Nanobody variants against an acyl-CoA thioesterase

The target is an acyl-CoA thioesterase from Eubacteriales: MRKYETEIRVIYADTDAMGIVYHTNYIKWFEAGRNEYLRQIGYPYSRLEEEGVWLPVAAVNCEYKAPARYDDILLIQTGVAEMKAATVIIKYEIYNKETGELLVTGNSKHAITDPQLKPIRLKKVNPDLFERIMSDI

The starting nanobody, numbered sequentially rather than by an antibody scheme: EVQLVESGGGLVQTGDSLRLSCAASGSGFSFYDMAWFRQAPGKQRELVARVTSLGRTNYADFAKVRFTISRDTAKQTVYLQMSSLRPEDTAVYYCAVFDWGKEYWGQGTQVTVSS

Modelled complex:
Amino acid sequence: MRKYETEIRVIYADTDAMGIVYHTNYIKWFEAGRNEYLRQIGYPYSRLEEEGVWLPVAAVNCEYKAPARYDDILLIQTGVAEMKAATVIIKYEIYNKETGELLVTGNSKHAITDPQLKPIRLKKVNPDLFERIMSDI
Amino acid sequence: EVQLVESGGGLVQTGDSLRLSCAASGSGFSFYDMAWFRQAPGKQRELVARVTSLGRTNYADFAKVRFTISRDTAKQTVYLQMSSLRPEDTAVYYCAVFDWGKEYWGQGTQVTVSS
């Protein structure tokens, strides 16, 4: 399973009074990693939507291993773990760039739908995207 | 299962260059993110450099100018080119693969830099 990577710098708006990242921000950063994954494979989310493919979130799981702090640079690593008929499971890992320390792990489950949130089969609707995703699993 | 074999370490003098190699066995090399770490006596293991399967690199501050990480997919090998070596670079250098919660480490290769 190939990892795709992007980075962010923690700002004060991301932290509590002690300068430690507030845990809900990791969900936002999972979304950033997912969007960058899609961009790097040639299917930015806007292109998916134009082609009638929506990826609503069905579930998110997040496990906090170590804190991140103000001014840390975080490496957000994203990969597709599993492709089912009308769902996809995406994995995430977040590292401290300077130390290489693993900070957070997680996953998200997405339905694959049309704009009316009706399930669709990606292999049928967009076989090029399907094969592109499967090449990295 | 991935096996990692480091080579190229040795005793060198201050200012010398040295190239470390890490050969990976098994399938999946083209998907691996790979790194070099080092551990000096009495110190914690520290990141030296990393390279992703897509060729993105990252260096520790002490390594940014003097060290270069690269990979050769055909040979299933990652390199660390070290230049302008200093006594403080003396350490065991480890090659590592991080694969979604799994860690694979080589046995290490000793680099000793004399003054």

All structures and binding effects here are computed predictions, not experimental measurements.

The first variant combines F31I, R50M, L54I and W100Y. In CDR1, F31 rests on target M1, R2 and D136. In CDR2, R50 forms a salt bridge with target E5 and leans on L75, while L54 lies against R2 and Y4. In CDR3, W100 hydrogen-bonds to the backbone of target M1 and fits among M1, K3, T78, G79, K91, Y92 and E93. The variant is expected to be a much weaker binder. It has no reliable pose, and losing either the charge pair or the large ring could be responsible.

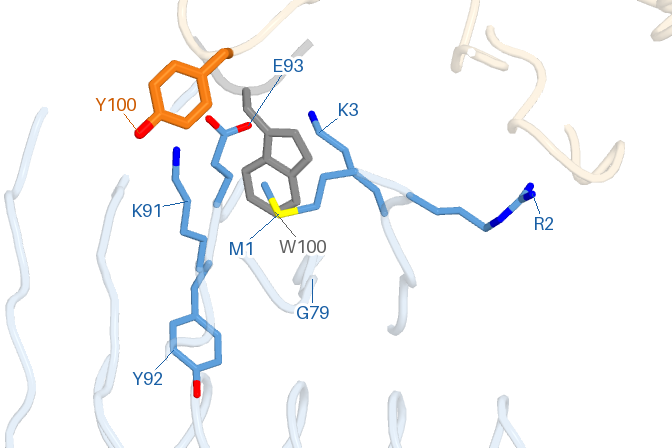
W100Y overlaid on the earlier pose near target M1, K3 and K91 to E93, with the old side chain gray, the new one orange and target residues blue. The close-ups each come from a single predicted structure, whose polar contacts are dashed; some don't hold up in repeat predictions, and the text doesn't count them.

Next comes E103Q, at a CDR3 residue with no steady target contact. The result is expected to be a stronger binder and becomes the best design so far. Q103 makes no lasting contact either, but binder D33 gains a salt bridge to target K3, while binder S53 loses its hydrogen bond to R2. Any effect of removing the charge is presumably indirect.

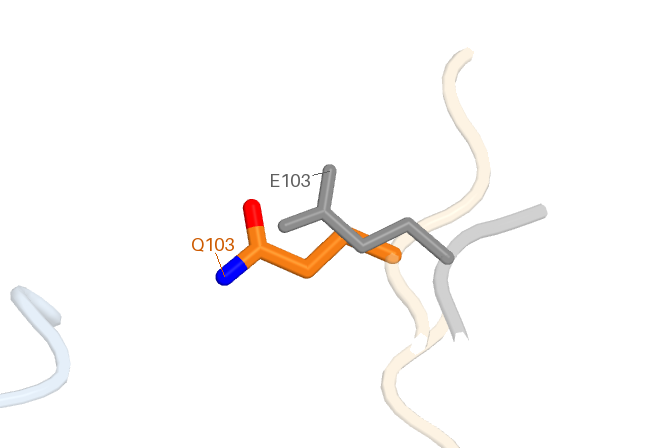
E103Q, with no target residue near enough to draw.

With Q103 kept, a variant tries F31M, D33N, L54F and R56H. F31 and L54 flank target R2. D33 pairs with target K3 and hydrogen-bonds to Q77, although it sits near the like-charged E5. R56, in CDR2, forms salt bridges with target E5 and E7 and reaches the E5 backbone. A much weaker binder is expected, with no dependable pose. Giving up charge pairs may contribute, but the changes cannot be separated.

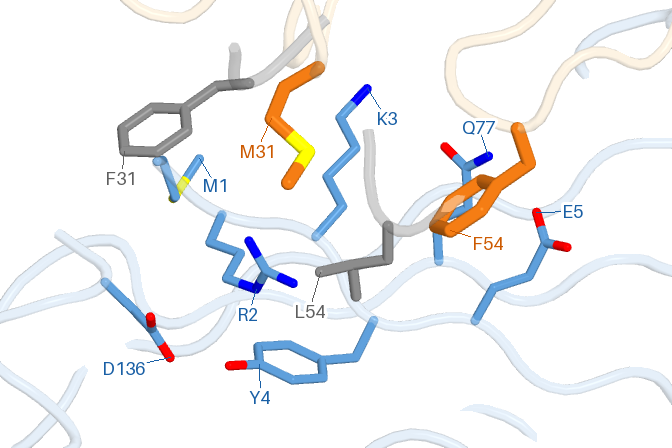
F31M and L54F beside target M1 to E5, Q77 and D136.

D33H, L54P, R56K and F98Y revisit the contacts with target K3, R2 and E5, and alter a CDR3 ring that only grazes target K3 and Y95. This variant is also expected to bind much more weakly, and its placement is uncertain. Histidine lacks the negative charge that suits K3, and proline may distort CDR2.

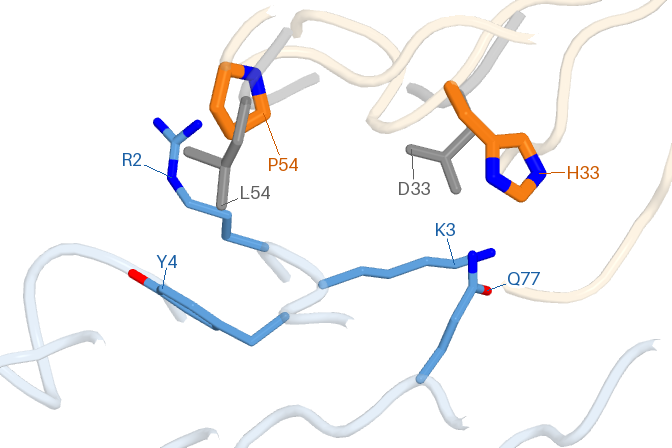
D33H and L54P overlaid on the earlier pose, near target R2, K3, Y4 and Q77.

D33G removes the side chain pairing with target K3, while G101S adds one where the CDR3 backbone hydrogen-bonds to target E93. The pair is expected to make a much weaker binder. No convincing pose emerges, perhaps because the salt bridge is gone or because the loop needs glycine's flexibility.

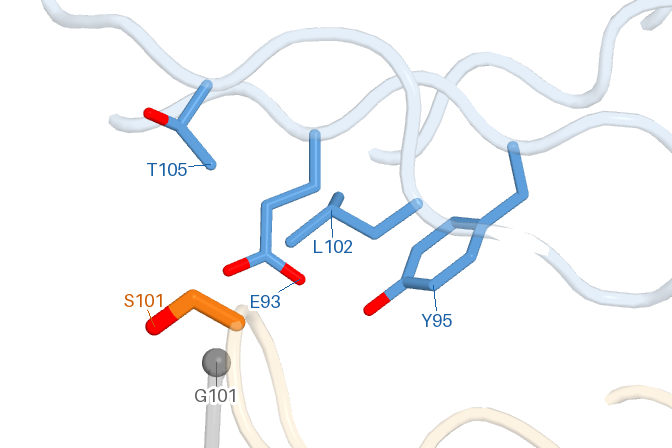
G101S near target E93, Y95, L102 and T105.

W100F alone replaces the indole lodged between the target's N-terminus and its strands around G79 and Y92. The expectation is a much weaker binder, without a settled pose. Phenylalanine is smaller and has no ring NH to offer the backbone of target M1, so aromatic character alone seems insufficient.

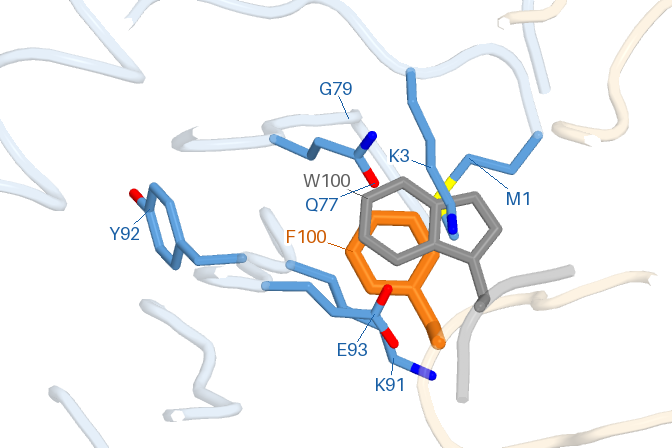
W100F among target M1, K3, G79 and K91 to E93.

W100S and G101Y change that tryptophan together with the glycine bonded to target E93. This too is expected to be a much weaker binder, and it cannot be placed reliably. Serine would leave the tryptophan's site mostly empty, and a ring one residue along apparently cannot compensate.

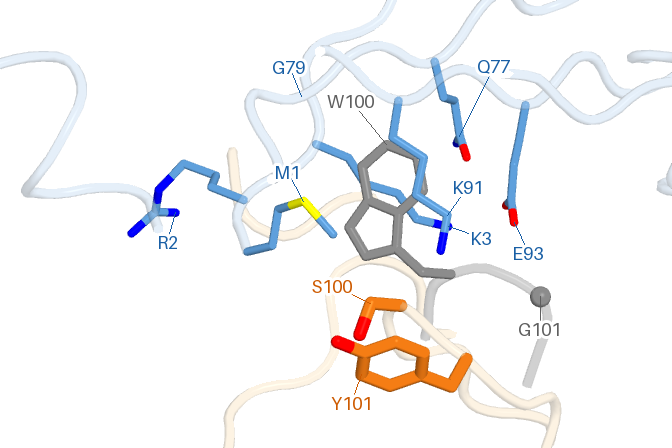
W100S and G101Y overlaid on the earlier pose, near target M1, K3, G79, K91 and E93.

F31H and R56K alter the ring on target M1 and R2 and the arginine spanning E5 and E7. The variant is expected to be a weaker binder. H31 has no steady contact, K56 only brushes E5, and binder N58 loses its hydrogen bond to the backbone of target K97. Framework F37 and L47 now meet target G100 and E98, which suggests a shifted nanobody whose new contacts do not repay the losses.

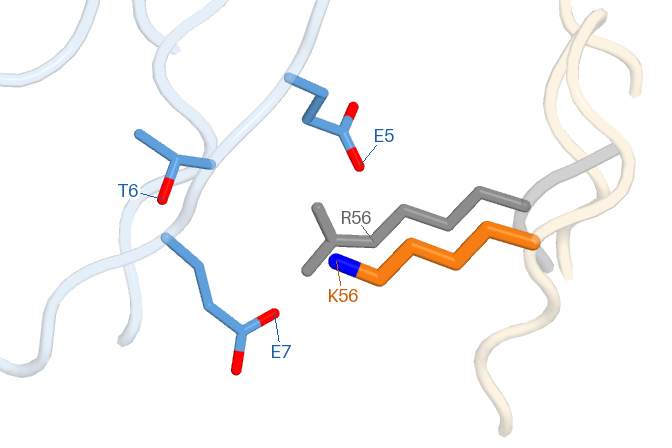
R56K beside target E5, T6 and E7.

Another variant joins F31L, R56N, N58Y and F98Y. F31 sits on target M1 and R2, R56 on E5 and E7, and N58, in CDR2, against K97, while F98 skims K3 and Y95. Together they are expected to give a weaker binder. L31 keeps R2, N56 touches E5, and Y98 settles on Y95. Y58 lies on target L75 and K97 and hydrogen-bonds to E5, as does binder T52. Binder R50 loses E5 and L75 and ends up near the positive K3, so the tyrosine at 58 may be displacing a valuable salt bridge.

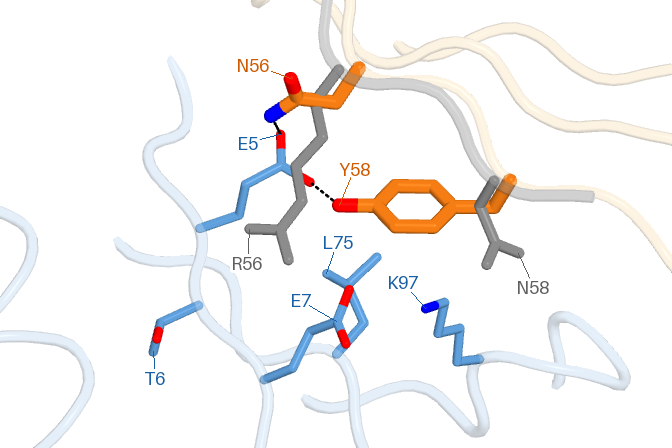
N58Y and R56N near target E5, E7, L75 and K97.

F31L and F98Y return, now with S30E in CDR1 and T52S in CDR2, where the old residues lightly touch target R2 and E5 respectively. This combination is expected to be a stronger binder, and all four changes are carried forward. E30 and S52 remain marginal, and L31 rests on R2. Y98 lies against target Y95 and hydrogen-bonds to the backbone of target G100, while framework D61 is no longer near the like-charged target E98. The tyrosine's bond is a plausible gain, though no change is isolated.

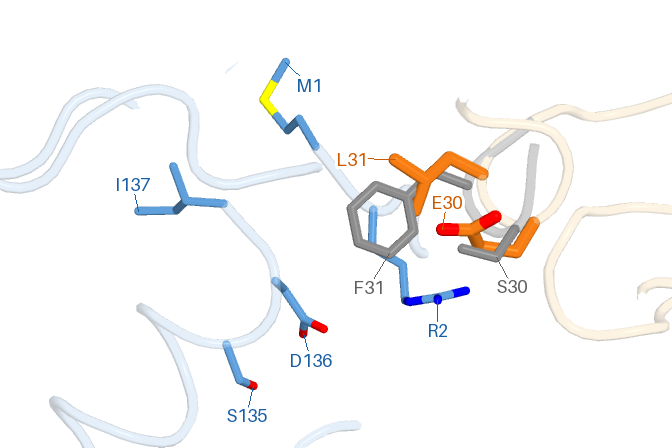
F31L and S30E near target M1, R2 and S135 to I137.

D33E lengthens the acid bound to target K3 and Q77, and S52V replaces the small residue beside E5. The variant is expected to be a much weaker binder, with no trustworthy pose. Glutamate may overreach K3 or approach E5 too closely, and valine puts a nonpolar group by that carboxylate.

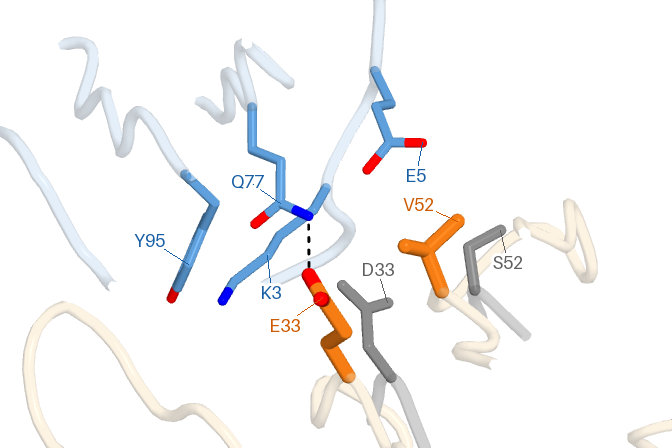
D33E and S52V with target K3, E5, Q77 and Y95.

R50Q, S53N, L54R and G101N affect, in order, the salt bridge to target E5, a glancing contact with R2 and K3, the packing on R2 and Y4, and the backbone bond to E93. Much weaker binding is expected, and no clear pose forms. Among several possible causes, R50Q removes a charge pair and L54R brings positive charge toward target R2.

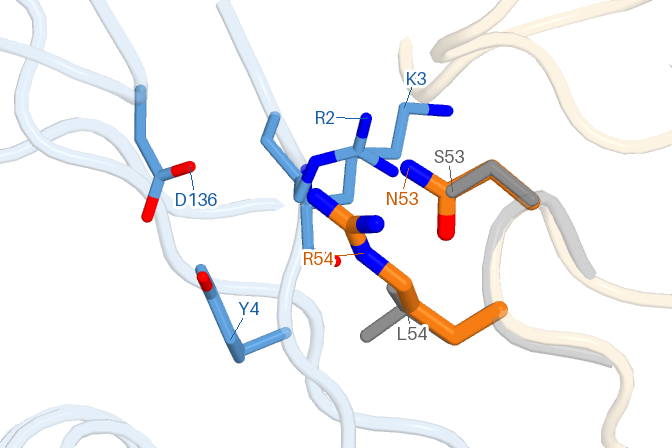
L54R and S53N overlaid on the earlier pose, beside target R2, K3, Y4 and D136.

R50K alone swaps the arginine that pairs with target E5 and leans on L75. Although the charge is retained, it is expected to be a much weaker binder, lacking a reliable pose. The site probably needs arginine's reach and its flat, hydrogen-bonding guanidinium group.

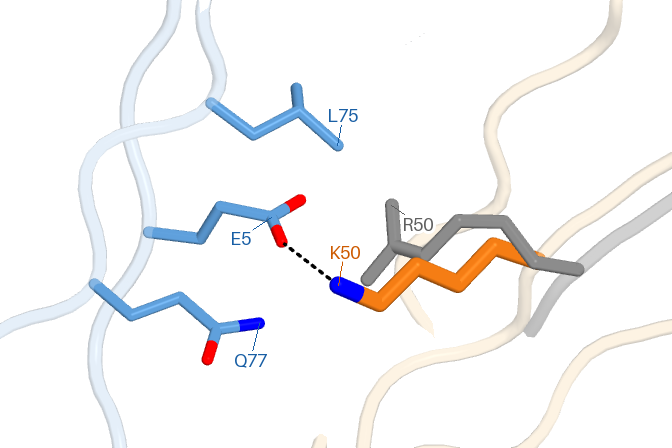
R50K near target E5, L75 and Q77.

Y32W changes a CDR1 residue with no steady target contact, and R56N again replaces the arginine on target E5 and E7. This pair is expected to make a stronger binder and becomes the best design so far. N56 touches E5 and hydrogen-bonds to it, so the salt bridges from this position appear dispensable. W32 stays clear of the target, and the contacts do not explain the gain.

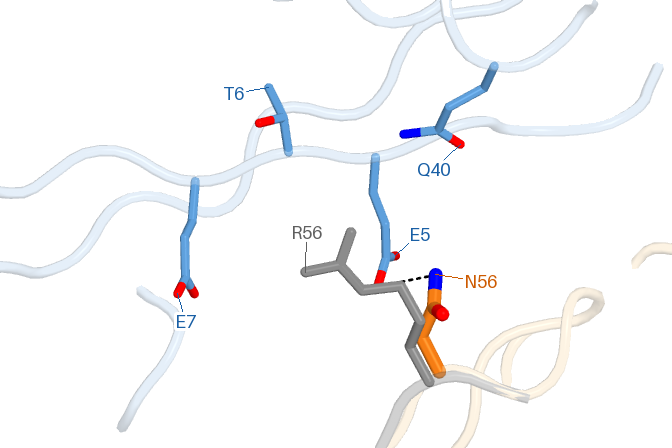
R56N with target E5, T6, E7 and Q40.

On that background, W100D and G101H replace the ring by target M1 and the glycine at E93. A much weaker binder is expected, with no stable placement. Aspartate cannot supply the indole's surface and may be repelled by E93.

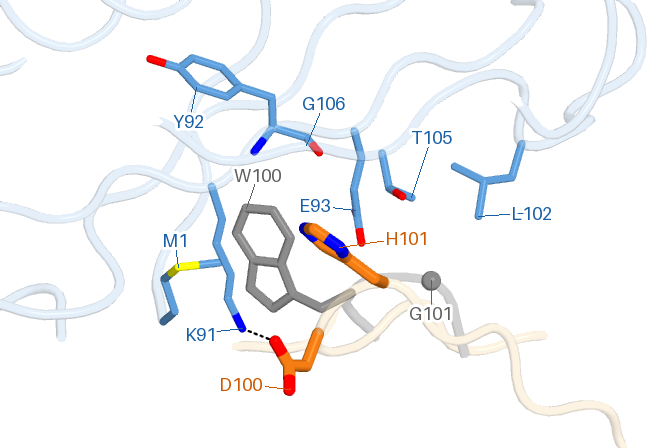
W100D and G101H near target M1, K91 to E93 and L102.

S52R puts a long, positive side chain where serine just reaches target E5. It is expected to be a much weaker binder and has no convincing pose. Despite the nearby acid, arginine may be too bulky here, or too close to binder R50 and target K3.

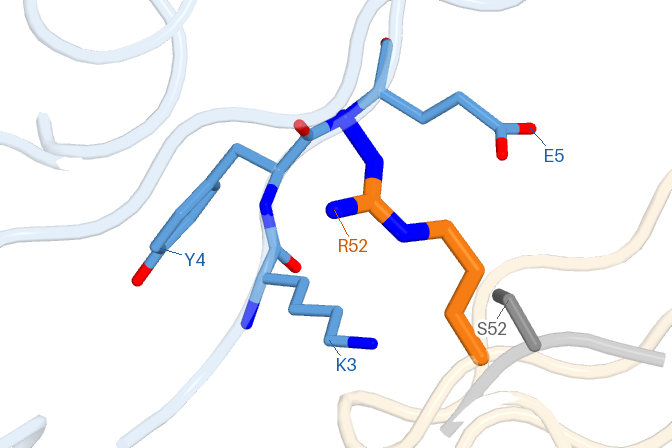
S52R beside target K3, Y4 and E5.

R50L, N56K, N58A and Y98V replace the two residues bonded to target E5, the asparagine on K97 and the tyrosine on Y95 and G100. The variant is expected to be a much weaker binder, again without a dependable pose. Given the R50K result, losing the arginine might be enough.

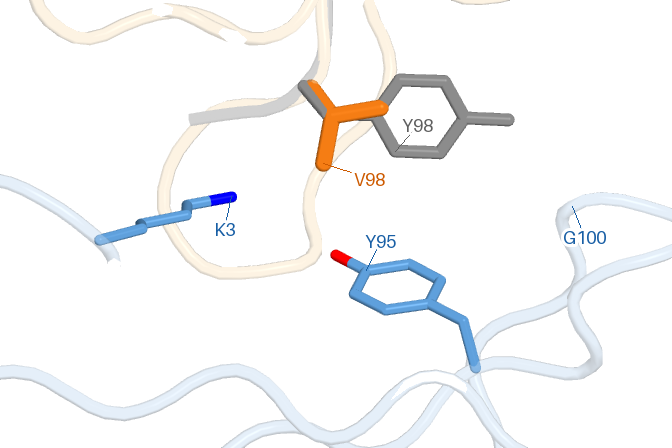
Y98V overlaid on the earlier pose, near target K3, Y95 and G100.

N58W enlarges the residue that hydrogen-bonds to the backbone of target K97. It is expected to be a much weaker binder, and its pose is unresolved. As with tyrosine here, a large ring probably sacrifices that bond and crowds binder R50.

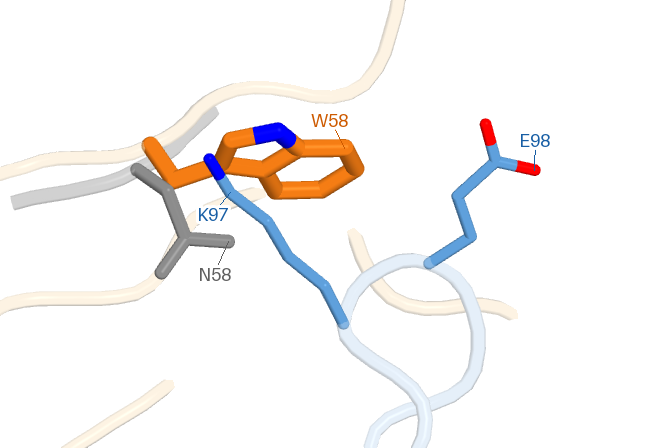
N58W next to target K97 and E98.

The best design overall carries S30E, F31L, Y32W, T52S, R56N, F98Y and E103Q. It is expected to be a much stronger binder than the starting nanobody, and its interface is modelled with confidence.

Its sequence is: EVQLVESGGGLVQTGDSLRLSCAASGSGFELWDMAWFRQAPGKQRELVARVSSLGNTNYADFAKVRFTISRDTAKQTVYLQMSSLRPEDTAVYYCAVYDWGKQYWGQGTQVTVSS

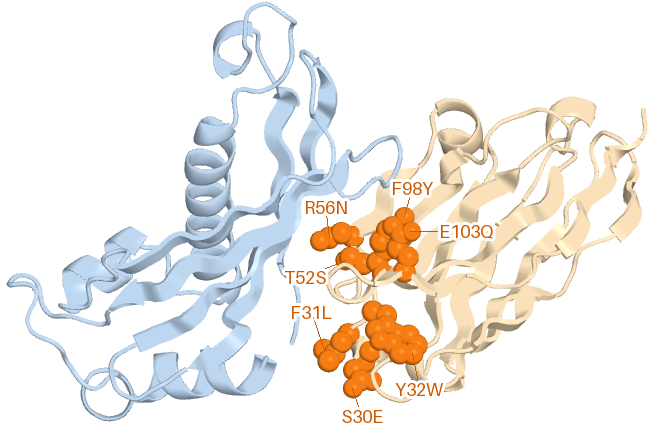
The final complex, with the target pale blue, the nanobody pale orange and the changed side chains as orange spheres.

For this target, the predictions favor tryptophan at binder position 100, between the target's N-terminus and strands, and arginine at 50, paired with target E5. Even conservative replacements fare badly at both. Binder 58 suits a compact amide that bonds to the backbone of target K97, and 52 suits a small hydroxyl-bearing residue. D33, facing target K3 and Q77, L54, on R2 and Y4, and G101, at E93, also look worth keeping, although they are only ever changed alongside other residues.

Around that core, the favored design has leucine at 31 against target R2, asparagine at 56 bonded to E5, tyrosine at 98 on target Y95 and G100, and neutral glutamine at 103, of which only the glutamine is tested alone. The predictions argue against shrinking W100, substituting R50, or adding bulk at 52 or 58.